# Mutating a minibinder against a secreted Sphingomonadales protein

Target, a secreted protein from Sphingomonadales (possibly one domain of it): MRVWILALAAIASSVPAAAQTISMPIGKGLWTNDNQKCATVRYGYVFDGTRWGSLYYYGPTGNLGPAAELRPITQTRTVEGGFTQMQFGDYDGAGYFRVKSQGADRALYRVGSPFREEIQVSDEPLIRCDFKTLSPKMQAAIRRHAPGLAVR

Starting binder: SELEEEVEEAAAMLYRDLVEAAKGMAPSFQKINREHHLAQFGRHVMKVAKERGADEEKIRALVERLKAEMNEGLDKAFAEINR

Co-folded model of the target and the binder:
Amino acid sequence: MRVWILALAAIASSVPAAAQTISMPIGKGLWTNDNQKCATVRYGYVFDGTRWGSLYYYGPTGNLGPAAELRPITQTRTVEGGFTQMQFGDYDGAGYFRVKSQGADRALYRVGSPFREEIQVSDEPLIRCDFKTLSPKMQAAIRRHAPGLAVR
Amino acid sequence: SELEEEVEEAAAMLYRDLVEAAKGMAPSFQKINREHHLAQFGRHVMKVAKERGADEEKIRALVERLKAEMNEGLDKAFAEINR
């Protein structure tokens, strides 16, 4: 039997390496609603390459400091509508968190729950803010909570 | 106290932010979004209270009161937005 079985076993090299458990369709940065300006924004969602979550600078003075709740993304998958669904290892709720690219600096963010199918949330339109365009307070928050973004 | 004033100012700003954000959201996302941010606000204030050695029971009572007040106002504001 002349079989290319050994060559097919070598094609198993298409098995994802451990570093390929997540594939996000958006770039690293602070992602905020598209009705905000990067220079003055006080809140958004951070993607730092391995984590996703909210960053919020409370109060006009900021004296409470920034709140950051970034969760490790343990898996991603493509779902309906061309969205990428994020899975978080420390999240045991039924909700889902999905993002879809709308270009290099634009995205749609969708959150919902399979138990409330009638709750089809509208997509939140997001823009990406580069670190250098953020206010000094937001830069300090990024340096503290997502330092990998501070070099970009 | 200074912390209590800061927490009240933060709540007022969060309230305004949630009202503005809701204007571009479906009602179901408005609900999920406010629940998330009010919970995060409470967790963050309690973290700061602990770090500063404040009276945590007193600050927790303040947070609960402010959440109740914000929820009442947000119910009215969201009803107006969704009219």

All structures and mutation effects described here came from computational prediction rather than measurement.

## Ala26 to Pro

Ala26, in a binder loop, rested against target Ser122. Mutation to Pro was predicted to be neutral and was not kept. Proline made no stable contact, suggesting that this loop contact contributed little.

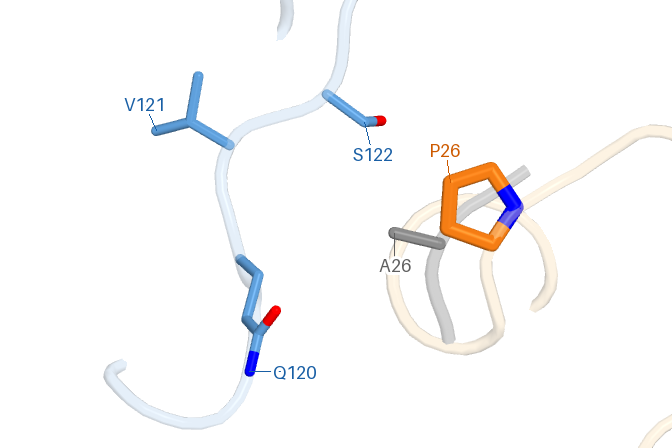
Ala26 to Pro near target Gln120, Val121 and Ser122, with the old side chain gray, the new one orange and target residues blue. The close-ups each come from a single predicted structure, whose polar contacts are dashed; the description keeps to bonds found in a majority of the models.

## Asp17 to Tyr

Asp17, in the binder's first helix, formed a salt bridge with target Arg42, and both touched and hydrogen-bonded to target Tyr56. With Tyr here, computed binding went down. The ring lay against target Tyr43, which apparently could not replace the lost polar interactions.

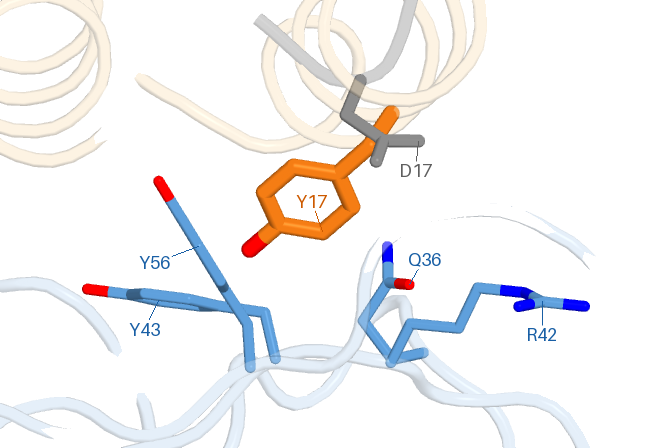
Asp17 to Tyr, with target Gln36, Arg42, Tyr43 and Tyr56.

## Arg16 to Glu

The binder's neighboring Arg16 had no stable target contact. Reversing its charge left computed binding about level. Glu16 also found no partner, consistent with a position outside the interface, although binder Ala10 lost contact with target Tyr58.

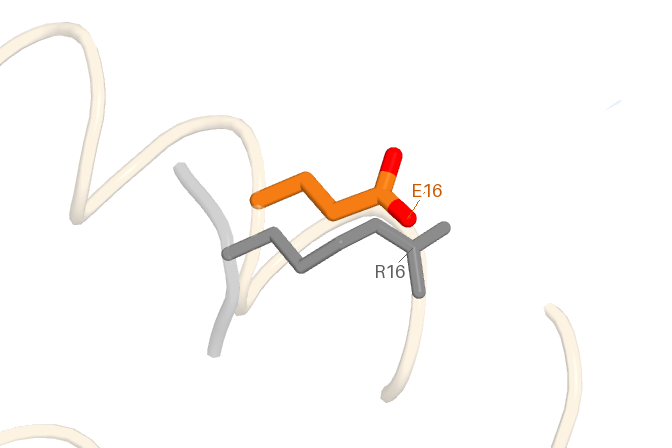
Arg16 to Glu, with no target residue close enough to show.

## Asp17 to Ser

This variant put a small polar residue in place of Asp17, the partner of target Arg42 and Tyr56. It was predicted to be deleterious. Serine only grazed Arg42 and, being shorter and uncharged, probably could not stand in for the carboxylate.

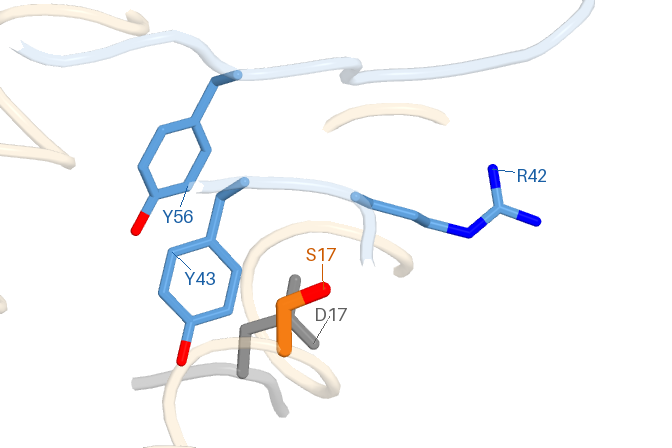
Asp17 to Ser, with target Arg42, Tyr43 and Tyr56.

## Asp17 to Leu

Leucine offered a similarly branched but nonpolar replacement where Asp17 met target Arg42 and Tyr56. The mutation was predicted to weaken binding. Leu17 touched Arg42 without pairing with its charge, and binder His44 lost contact with target Tyr58. Shape alone appeared insufficient.

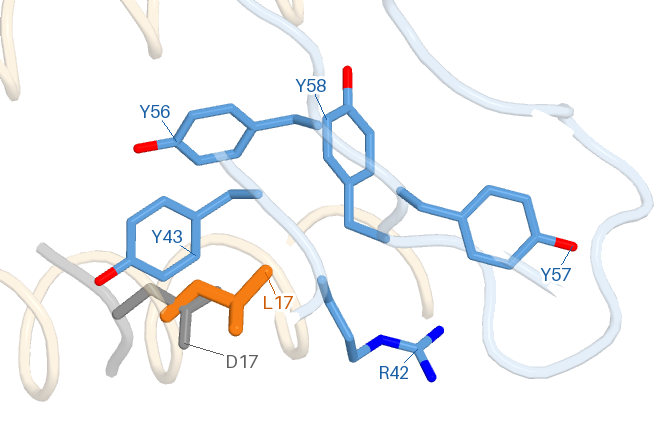
Asp17 to Leu, with target Arg42, Tyr43, Tyr56 and Tyr58.

## Asp17 to Phe and Ser28 to Trp

Aromatic residues replaced both Asp17, bonded to target Arg42 and Tyr56, and Ser28, which touched target Ile119 from the binder's second helix. Computed binding fell.

Phe17 lay against target Tyr43 and Tyr56, Trp28 reached target Val111, Gly112 and Arg116, and binder His44 gained packing against target Leu64. Losing the salt bridge was a plausible cause, but neither mutation was tested alone.

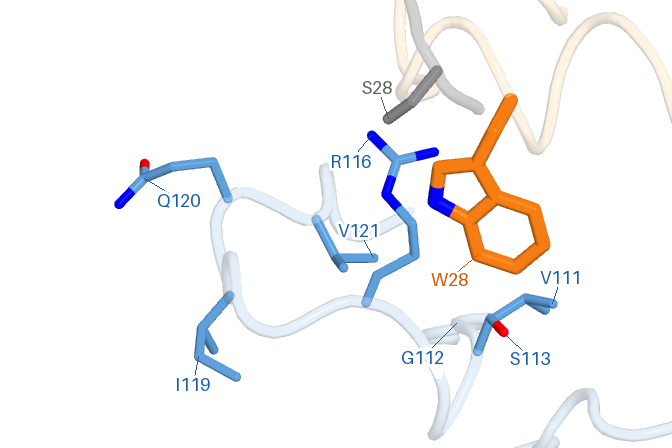
Ser28 to Trp, with target Val111, Gly112, Arg116 and Ile119.

## Asn33 to Gln

Asn33, in the binder's second helix, brushed target Tyr45. Lengthening it to Gln was predicted to be neutral. Its contacts with target Tyr45 and Glu124 were probably too faint to matter. Elsewhere, binder Lys47 came near the similarly charged target Arg144.

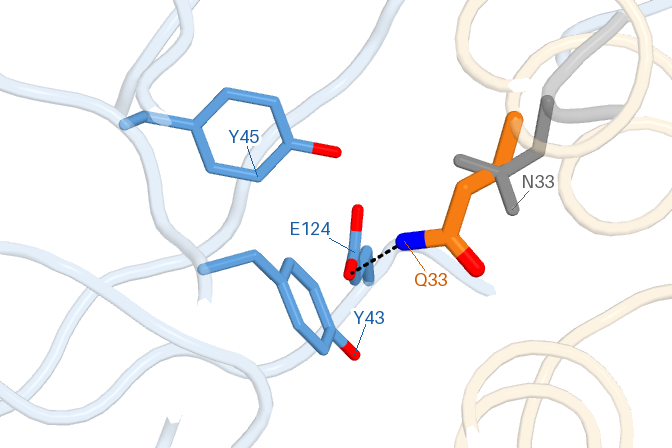
Asn33 to Gln, with target Tyr43, Tyr45 and Glu124.

## Asp17 to Ser and Arg43 to Glu

Binder Asp17 paired with target Arg42, while binder Arg43, in the second helix, paired with target Glu69. Mutating both was predicted to be strongly deleterious.

The binder could not be placed reliably, so its new contacts were unknown. Because Asp17 to Ser alone had cost less, Glu43 likely added to the damage, perhaps by turning attraction to Glu69 into repulsion.

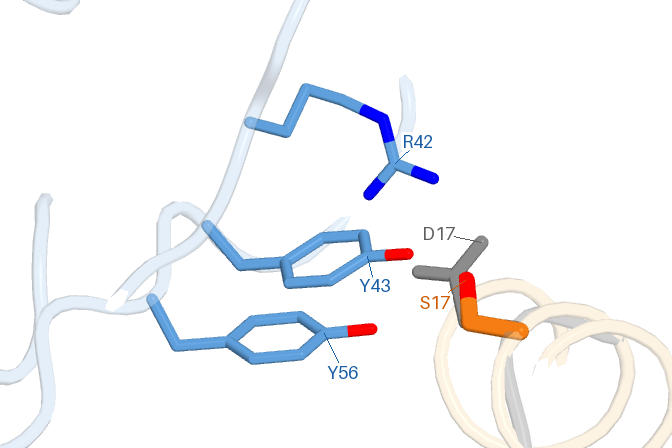
Asp17 to Ser, with the variant laid onto the parent's pose near target Arg42, Tyr43 and Tyr56.

## Gln40 to Met

The parent sequence was still the starting design. Its Gln40, in the second helix, hydrogen-bonded to target Ser54 and touched target Ala67 and Glu69. With Met, computed binding went up sharply, and this variant became the parent sequence.

Met40 gave up the hydrogen bond and nestled against target Ser54, Ala67, Ala68 and Glu69. This patch of the target's strands seemed to prefer a hydrophobic side chain, possibly because burying an amide costs more in lost hydration than its hydrogen bond repays.

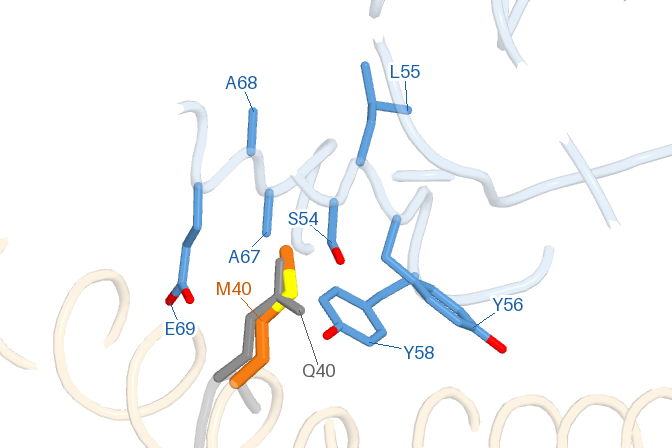
Gln40 to Met, with target Ser54, Ala67, Ala68 and Glu69.

## Phe29 to Leu and Ile32 to Arg

In the new parent's second helix, Phe29 touched target Tyr109, Val111 and Glu124, and Ile32 touched target Ile119. The double mutation was predicted to be beneficial, and both changes were carried forward.

Leu29 retained only the Glu124 contact, and Arg32 skimmed Val111. Target Tyr43 now met binder His37 instead of Asp17, while binder Met25 lost contact with Glu124. These contacts did not clearly explain the gain, and neither mutation could be credited separately.

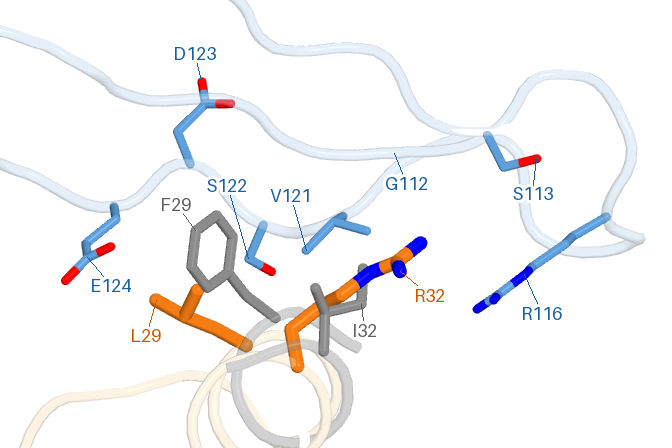
Phe29 to Leu and Ile32 to Arg, with target Arg116, Val121, Ser122 and Glu124.

## Arg43 to Ala

Binder Arg43 still formed its salt bridge with target Glu69. Trimming it to Ala was predicted to weaken binding greatly, so Arg stayed. Ala43 had no lasting contact with the target, which pointed to the charge pair as a major support of the interface.

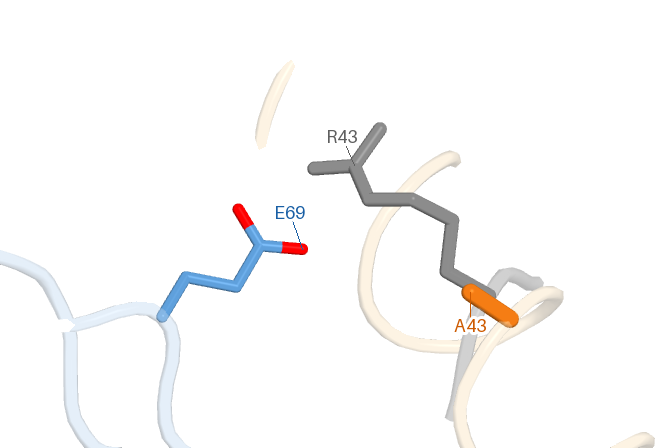
Arg43 to Ala, with target Glu69.

## Met40 to Leu

In the parent sequence, Met40 lay against target Ser54, Leu55, Ala67, Ala68 and Glu69. Mutation to Leu was predicted to strengthen binding and was kept.

Leu40 touched target Tyr56, Ala67 and Glu69. Binder His44 and Val48 gained contacts with target Pro66 and Leu64, respectively, although binder Glu6 lost Leu64. Binder Lys31 also no longer sat near the positive target Arg116. Leucine preserved the hydrophobic character, and its branched shape may have seated the helix better.

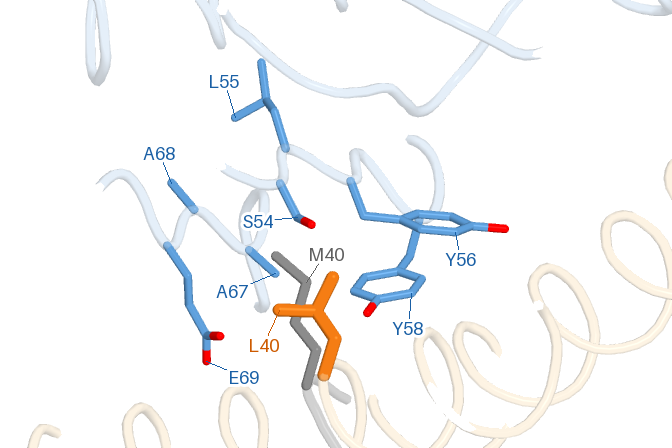
Met40 to Leu, with target Ser54, Tyr56, Ala67 and Glu69.

## Glu9 to His

Glu9, in the binder's first helix, only just reached target Thr61. His was predicted to be neutral and was not adopted. It touched and hydrogen-bonded to Thr61, while binder Met13 lost contact with target Arg42. The changes may have offset each other, or this target loop may offer little to gain.

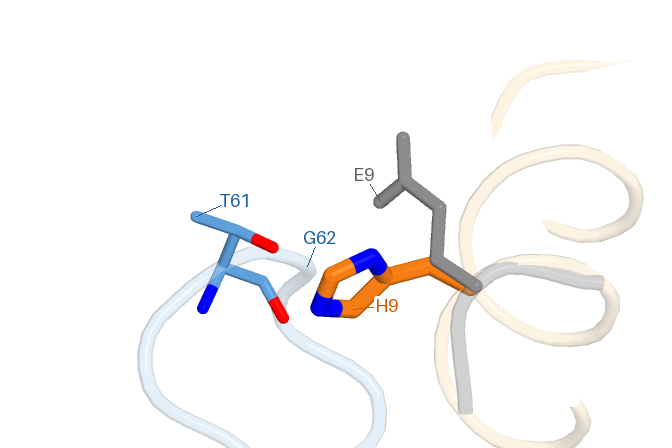
Glu9 to His, with target Thr61 and Gly62.

## His36 to Tyr

His36, in the binder's second helix, hydrogen-bonded to target Ser54. Computed binding went down with Tyr, so His remained.

Tyr36 kept a hydrogen bond to Ser54 and added packing there, and binder Glu6 regained target Leu64. However, binder Ser28 lost its hydrogen bond to the target's Ser122 backbone, and binder His44 and Val48 lost their respective contacts with target Pro66 and Leu64. The larger ring may have fitted locally while displacing the rest of the helix.

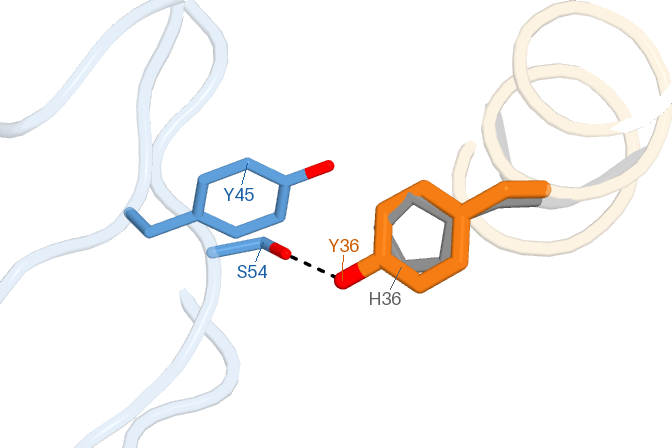
His36 to Tyr, with target Tyr45 and Ser54.

## Met13 to Leu

Met13, in the binder's first helix, leaned on target Arg42 and Tyr58. Leu made little difference to computed binding and was not kept. It touched target Tyr58 and Gly59, suggesting that either hydrophobic residue could serve.

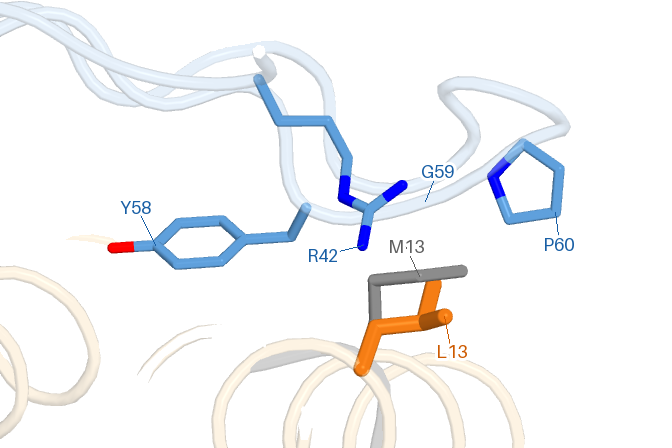
Met13 to Leu, with target Arg42, Tyr58, Gly59 and Pro60.

## Glu9 to Ile

This variant placed a nonpolar residue where binder Glu9 grazed target Thr61. It was predicted to be neutral, leaving the parent sequence unchanged. Ile9 settled against Thr61 but, as with His, closer contact there seemed to add little.

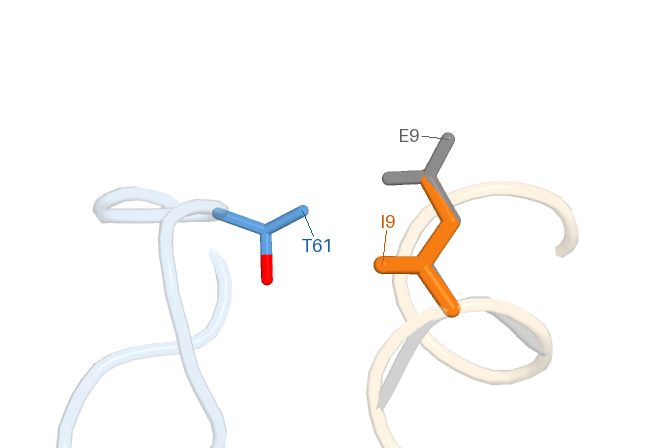
Glu9 to Ile, with target Thr61.

## Phe29 to Leu, Ile32 to Arg and Gln40 to Leu together

The best design carried these three mutations. Its interface was modelled with confidence, and its predicted binding was far stronger than that of the starting design.

Final binder: SELEEEVEEAAAMLYRDLVEAAKGMAPSLQKRNREHHLALFGRHVMKVAKERGADEEKIRALVERLKAEMNEGLDKAFAEINR

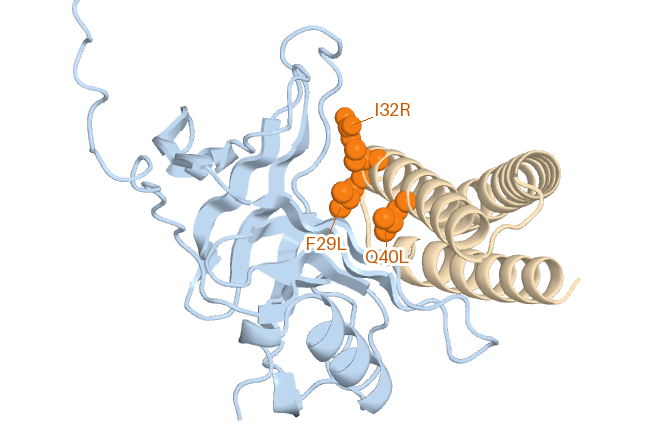
The final complex, with the target pale blue, the binder pale orange and the mutated side chains as orange spheres.

The predictions favored a binder with two salt bridges: Asp17 to target Arg42, supported by a hydrogen bond to target Tyr56, and Arg43 to target Glu69. They favored a hydrophobic residue at binder position 40, Leu ahead of Met, against target Tyr56, Ala67 and Glu69. Binder Leu29 and Arg32 were favored as a pair, and His36 was preferred over Tyr beside target Ser54. Binder Leu14, His37, Phe41 and His44 also covered the target's tyrosine-rich surface, but were never varied.

The changes to avoid, by these predictions, were removing either salt bridge, even in exchange for aromatic packing, and placing a bulkier ring at position 36. The mutations tried at binder positions 9, 13, 16, 26 and 33 were tolerated but brought no clear computed gain.